A tyrosine on a loop beside a proline and a valine marks this site on an opacity protein-like surface antigen from an unclassified Flavobacterium. Nearby, the target's strands present a mixture of aromatic and acidic side chains. The binder was a three-helix miniprotein of 65 residues. All structures and effects on binding described here were computed by a structure prediction model, and none was measured.

The target sequence was: MKKIISSLLLFSALQAFSQEKTSIELNYPIPSGDNFISNYDGLVDVGIKYRFSDKENFAFGVSLNANYLTYDEPDIGFKTKNYNFQPRIFGELKLKGIPRLHPALGLGYTFMQFSTTGNGNTGEEIISFNESESLSGFNFNVSFSFDFTKKMFAQVQYDAIKVSNTPEGVPDTKYNTTANFIKLGVGYRF

The starting binder was: EEEEEDEEDEAIIKFLLKYAKKFKKGKASEKDIKKYFRVLIQIGGKGKKEFKAAIDAFFIYKKKQ

A model of the two together, with the target as the first chain:
Amino acid sequence: MKKIISSLLLFSALQAFSQEKTSIELNYPIPSGDNFISNYDGLVDVGIKYRFSDKENFAFGVSLNANYLTYDEPDIGFKTKNYNFQPRIFGELKLKGIPRLHPALGLGYTFMQFSTTGNGNTGEEIISFNESESLSGFNFNVSFSFDFTKKMFAQVQYDAIKVSNTPEGVPDTKYNTTANFIKLGVGYRF
Amino acid sequence: EEEEEDEEDEAIIKFLLKYAKKFKKGKASEKDIKKYFRVLIQIGGKGKKEFKAAIDAFFIYKKKQ
Repeated sequence: MKKIISSLLLFSALQAFSQEKTSIELNYPIPSGDNFISNYDGLVDVGIKYRFSDKENFAFGVSLNANYLTYDEPDIGFKTKNYNFQPRIFGELKLKGIPRLHPALGLGYTFMQFSTTGNGNTGEEIISFNESESLSGFNFNVSFSFDFTKKMFAQVQYDAIKVSNTPEGVPDTKYNTTANFIKLGVGYRF
Repeated sequence: EEEEEDEEDEAIIKFLLKYAKKFKKGKASEKDIKKYFRVLIQIGGKGKKEFKAAIDAFFIYKKKQ
């Protein structure tokens, strides 16, 4: 029974991919603007998109991105790892005059995880710590992708996060509630 | 625009120094420590001198624990 069920699930998944509604992407996230993420170094962003409505002129679907950034301040022995998880709904256009170009807009929510490690030298000993925190907020994404083959595309994205969980007693400012990225990448349509 | 940004920077730094003062007095709770690190994350290295001073105050506090 388990083998039959597993085979049916695998077959169903292959059927979904064969409909060419799914794409995967690999992006380089570049912090942008003057906000609390500005000094981070973007390392990698991976994503998947599924189009549950795929019309001649328009596709509509869901997407998920995960990305990783680091902040390293060697002058004070301070390092932060940042992991973000970004579920969205999205729409993309299929332009008759420029069929290779797909403008898209996404709306969703981003969960941000931060893990900070540090080492201090008191002159007599080295003290270390490890702390973690999470932030989350509304996510807006605008992208343009260009098909350079039937299955492969290049893209540029603007990704904005508005954090909604600032610590009690700390005033909300544009700097401490905003995280924005430019993402450059490539993708593959199944 | 520039004047508004300076006021925002000052407000963030004021809260950072408030927590550093609590650390120095030995009156920081675990809740205060979590707020401090969330503020450090959301200040993102802005005001490097003040950021370093707050980190140094935290190291001194942790040494005494």

The binder's first helix lay along the target loop bearing V170, P171 and that tyrosine, Y175. Its second helix crossed target F114, E133 and L135, and its third covered target Y71, F78 and F129. Each candidate was built from, and compared with, the best design up to that point, called the working design.

The first candidate, K34H/K35Y/K46Q, decreased predicted affinity. Binder K34 had formed a salt bridge with target E133, K35 had grazed P167 and E168, and K46 had rested against Y175. The model could not place the variant reliably. Removing three positive charges may have been costly on an acidic surface, but their effects could not be separated.

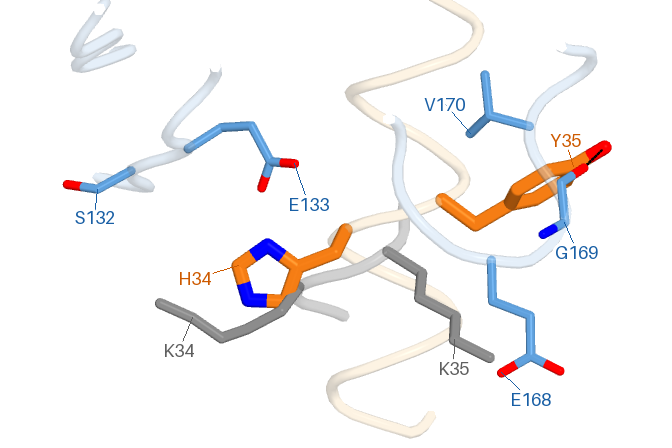
Binder substitutions K35Y and K34H near target S132, E133, E168 and V170, with old side chains in gray, new ones in orange and target residues in blue. Dashes in these pictures mark polar contacts in a single prediction; the text counts only contacts that most of the models share.

E8G/I12L was predicted to strengthen binding and became the working design. Both original residues in helix 1 had leaned on target T173. Binder G8 retained only slight contact, while L12 met target P171, Y175 and N176, suggesting that leucine's shape suited this ring-lined patch. The whole pose also shifted: binder D9 reached Y175 and K35 hydrogen-bonded to the E168 backbone, while the salt bridge from binder K34 was lost. The gain therefore belonged to the pair and its new pose.

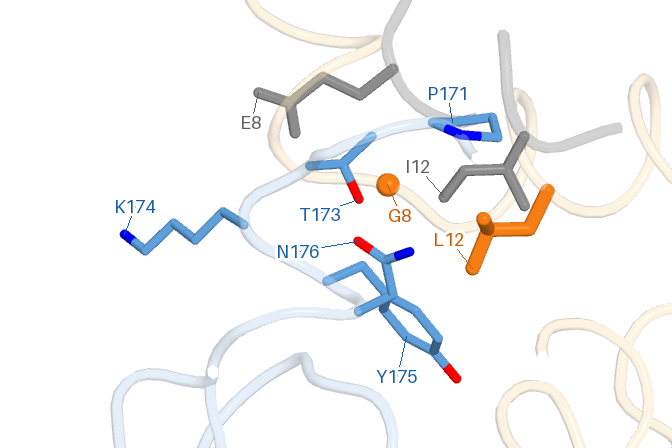
Binder I12L and E8G beside target P171, T173, Y175 and N176.

With A11H/K52R/F59N, predicted binding was weaker. Binder H11 skimmed target P171 and T173 as alanine had, and R52 kept the lysine's contact with I76. The clearest change was in helix 3, where F59 had covered target G120, I127 and F129 but asparagine touched only G120. The lost nonpolar contact was a plausible cause.

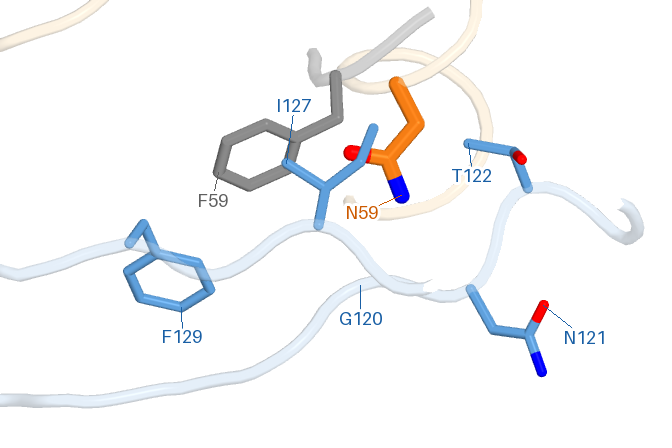
Binder F59N near target G120, I127 and F129.

Q42N/K52R was far less likely to bind, by the model. Binder Q42, at the end of helix 2, had lain against target F36, L135 and N176 and hydrogen-bonded to the N176 backbone, and K52 had touched I76. No dependable complex emerged. Since the previous candidate had docked with R52, suspicion fell on the asparagine, although it was not tested alone.

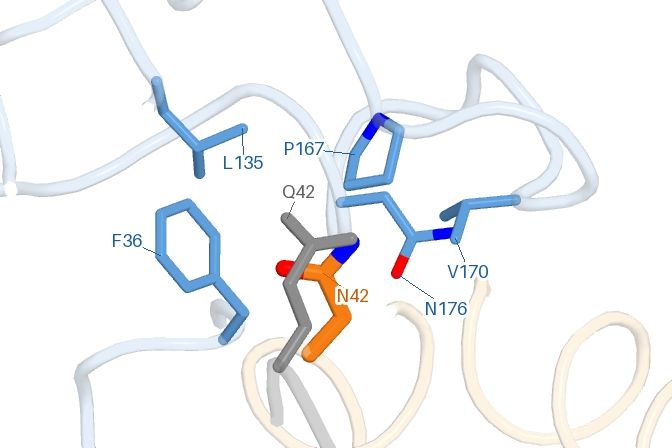
Binder Q42N among target F36, L135 and N176.

Predicted affinity fell sharply with L12V/G45V, which also had no reliable pose. Valine offered less reach than binder L12 toward target P171, Y175 and N176. Binder G45, in the loop between helices 2 and 3, had brushed target Y71 and I76, and a branched residue there might have strained the turn. Either change could have been responsible.

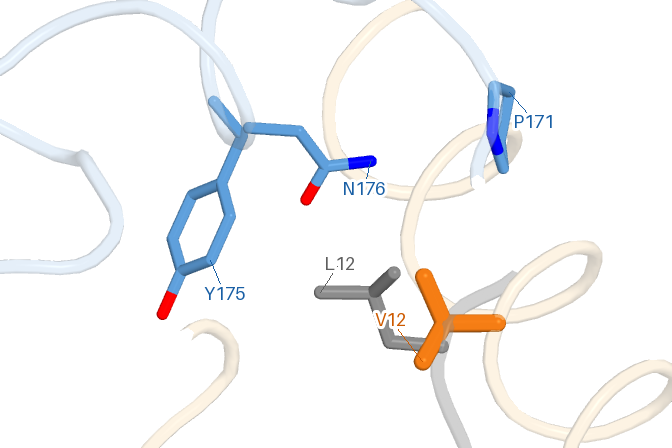
Binder L12V facing target P171, Y175 and N176.

A11E/G44V/D56N greatly increased predicted affinity and was carried forward. Binder G44, also in the connecting loop, had offered only a backbone hydrogen bond to target Y71. Valine bonded through its backbone to target N39 instead and set its side chain against the target's Y40, Y71 and F78. Filling this aromatic cluster was an attractive explanation, but other things changed too. Binder E11 made firmer contact with P171, N56 gave up the aspartate's hold on target N121, and binder F37 moved from F129 toward T116, S132 and E133.

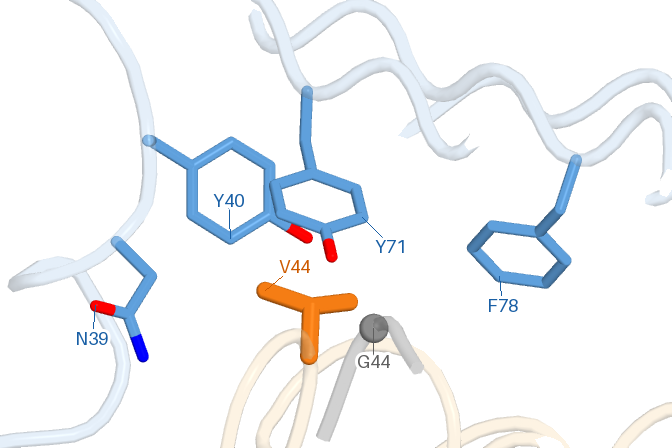
Binder G44V with target N39, Y40, Y71 and F78.

D6N/F59Y left predicted binding essentially unchanged and was not kept. N6 removed a binder charge near the like-charged target D34. Binder Y59 preserved the phenylalanine's contacts with target G118, N119, G120 and F129, added I127, and hydrogen-bonded to the backbone of I76, G77, N119 and G120. These extra bonds brought no evident net gain, perhaps because a buried hydroxyl must first shed water.

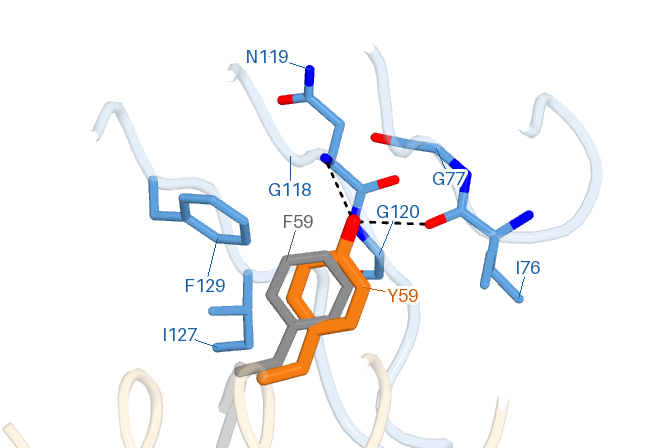
Binder F59Y near target I76, G77, N119, G120 and F129.

F37K/Q42Y/I60S was far inferior by the score, and its placement was uncertain. In helix 2, lysine replaced a ring that had spanned target T116 and E131 through E133, while a bulky tyrosine replaced the glutamine bonded to target N176. Binder I60 had made no lasting target contact. The two helix 2 changes were the likelier causes, despite the acidic partners seemingly available to lysine.

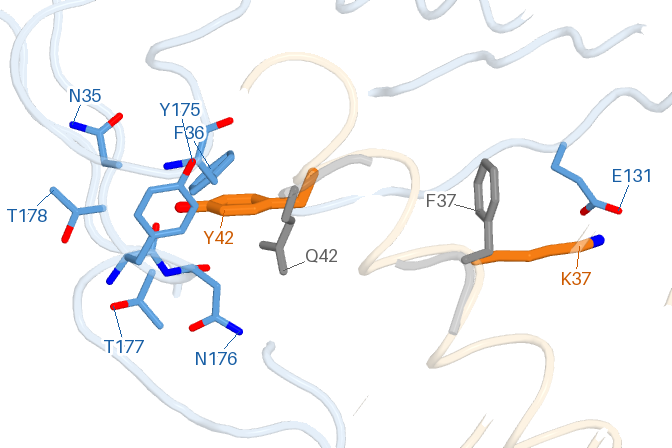
Binder Q42Y and F37K, laid onto the earlier design's pose, with target F36, E131, Y175 and N176.

D9E/K62L was predicted to weaken binding. Binder E9 still touched Y175, but the longer acid lay near target D34. In helix 3, L62 kept contact with target F129 and added I127 while forfeiting the lysine's salt bridge to E131. Binder R38 also lost its hydrogen bond to the target's S134 backbone. Both substitutions plausibly worsened the match of charges.

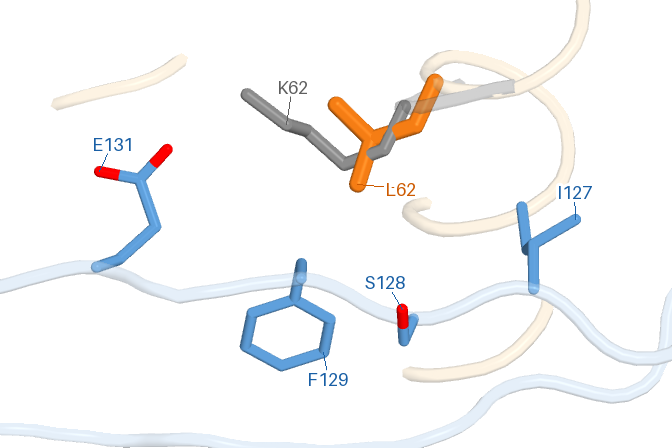
Binder K62L beside target I127, F129 and E131.

K31E/I55V/F59Y was superior by the score and became the working design. Binder position 31 had no persistent target contact before or after, and V55 touched target I76 and F78 just as isoleucine had. Y59 again hydrogen-bonded to the backbone of target I76, G77 and N119, and binder D6 no longer sat close to target D34. Because F59Y had given no gain alongside D6N, the tyrosine could not be credited alone. The smaller V55, one turn away, may have helped it settle.

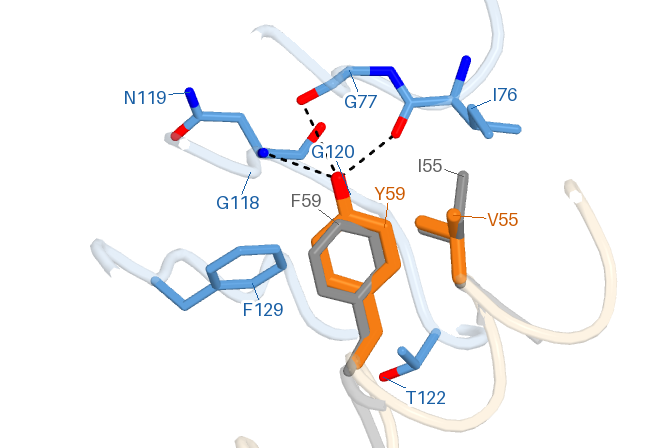
Binder F59Y and I55V near target I76, G77, N119 and F129.

Predicted affinity decreased with L12F/F58Y. Binder F12 had the same partners as leucine, target P171, Y175 and N176, and Y58 added a hydrogen bond to E131 while staying against F129. Elsewhere, binder D9 and I43 lost Y175, and R38 lost its packing against N165. The larger ring at position 12 may have displaced its neighbours.

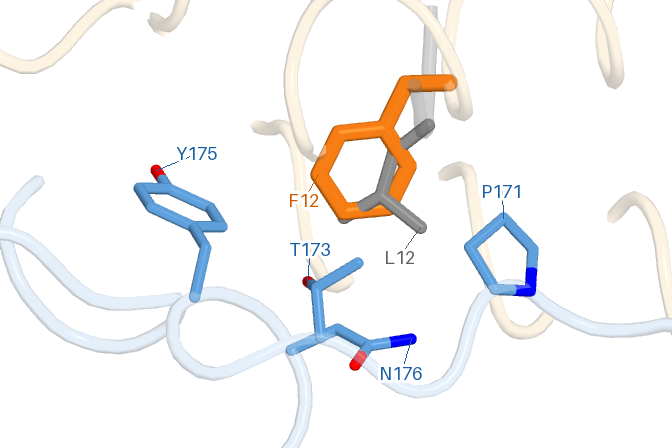
Binder L12F against target P171, Y175 and N176.

D6N/K35R made no appreciable difference to predicted binding and was set aside. Binder N6 came only faintly into contact with target D34. Like the lysine before it, binder R35 hydrogen-bonded to the target's E168 backbone and lay against V170, and it also reached G169. Either long, basic side chain apparently served here.

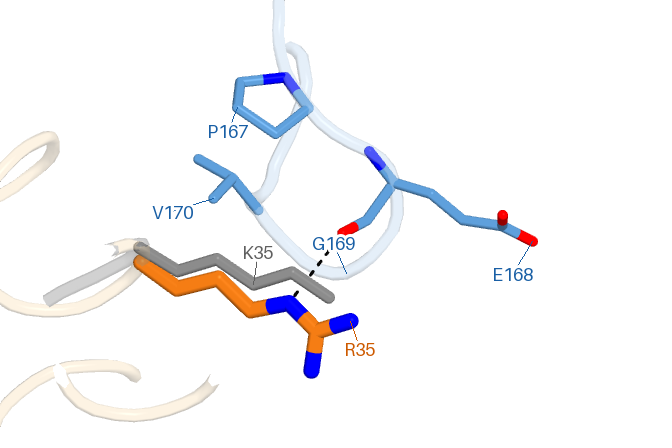
Binder K35R along target P167, E168, G169 and V170.

For E11N/F51L, predicted binding was much weaker. Binder N11 kept target P171 but lost T173. In helix 3, F51 had spanned target Y71, E73 and F78, whereas leucine touched Y71 and I76. Binder K52 also lost its packing against E73, and R38 its bond to S134. The broad ring probably fitted the aromatic cluster better, though the change at position 11 may have contributed.

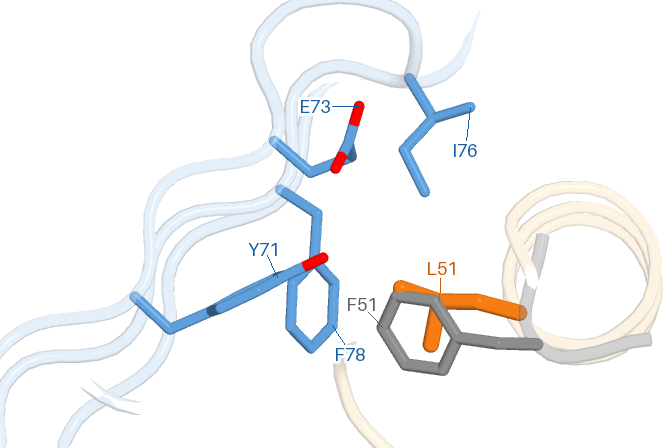
Binder F51L among target Y71, E73, I76 and F78.

I41M/V44Q/F58Y was less likely to bind, by the model. Binder M41 retained target F114 and E133 but lacked the backbone hydrogen bond to target Y40. Q44 kept the valine's aromatic partners and added hydrogen bonds to target Y40 and T80, and Y58 again bonded to E131. Binder E7 gained backbone bonds to target K174 and Y175, while R38 lost contacts with S134 and N165. The new polar bonds apparently did not compensate, perhaps because glutamine was costly to bury among rings.

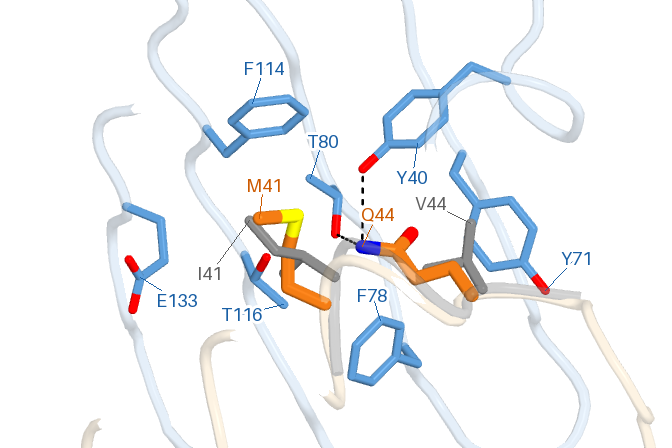
Binder V44Q and I41M with target Y40, Y71, F78, T80, F114 and E133.

F15A/Q42D lowered predicted affinity. In helix 1, alanine kept target P171 but lost V170, which binder R38 and V39 now touched. D42 still hydrogen-bonded to target N176, though no longer to its backbone, and lost target F36. Both smaller side chains thus covered less surface. Yet aspartate is as short as asparagine and this candidate still docked, so length alone did not explain the result with Q42N/K52R.

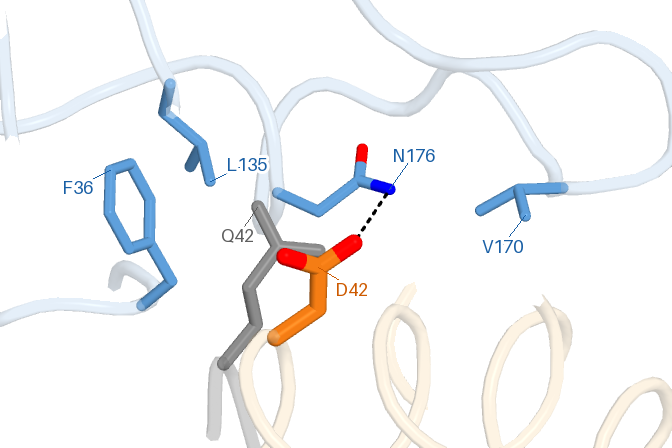
Binder Q42D near target F36, L135 and N176.

I13L/Y19L/I43L was about equal by the score and was not adopted. Binder positions 13 and 19 had no sustained target contact in either form, and L43 in the connecting loop rested on target Y175 as isoleucine had. That contact seemed to accept either aliphatic shape.

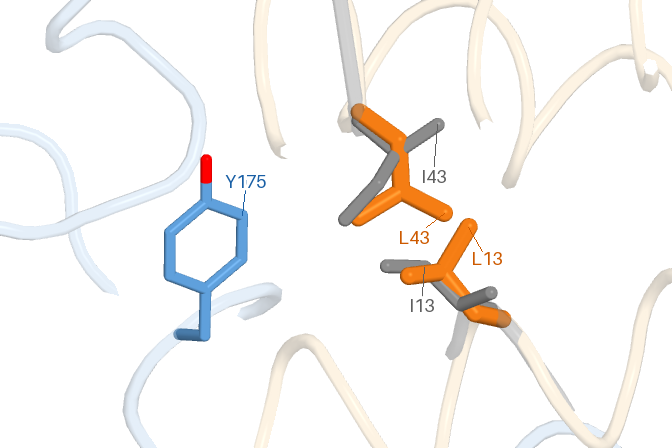
Binder I43L and I13L, shown with target Y175.

The best design overall combined E8G/I12L, A11E/G44V/D56N and K31E/I55V/F59Y. Its interface was modelled with confidence, and its predicted binding was far stronger than that of the starting binder.

Its sequence was: EEEEEDEGDEELIKFLLKYAKKFKKGKASEEDIKKYFRVLIQIVGKGKKEFKAAVNAFYIYKKKQ

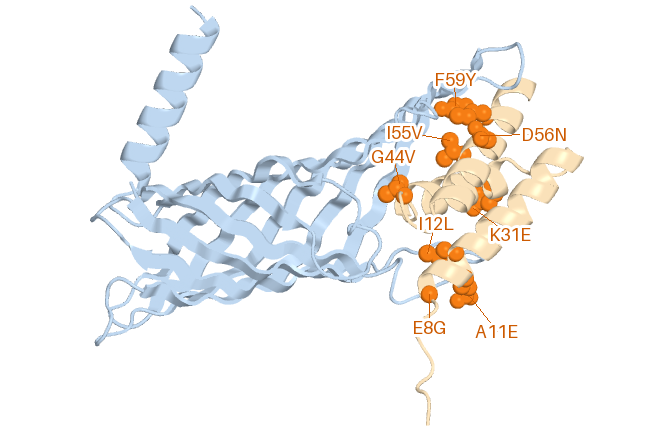
The whole final complex, with the target pale blue, the binder pale orange and side chains that differ from the start as orange spheres.

Because substitutions came in groups, the preferences at single positions remained inferences. The predictions favored nonpolar cover for the target loop carrying V170, P171 and Y175, supplied by leucine at binder position 12, phenylalanine at 15 and isoleucine or leucine at 43. The target's aromatic cluster of Y40, Y71 and F78 was best served by a compact valine at 44 and phenylalanine at 51, with valine at 55 beside them. Aromatic rings at binder positions 37, 58 and 59 covered the strands around target T116 and F129. Among polar residues, the predictions favored glutamine at 42 for the target's N176 backbone and lysine or arginine at 35 for the E168 backbone. Binder R38, K48, K52 and K62 paired with the target's acidic E133, E73, D75 and E131.

The predictions disfavored candidates that replaced Q42 or G45, shrank or enlarged L12, gave up the rings at binder positions 15, 37, 51 or 59, removed interface lysines, or brought an acid toward target D34. Added hydrogen bonds were no assurance of stronger predicted binding, particularly when existing contacts, such as those of binder R38, were lost along the way.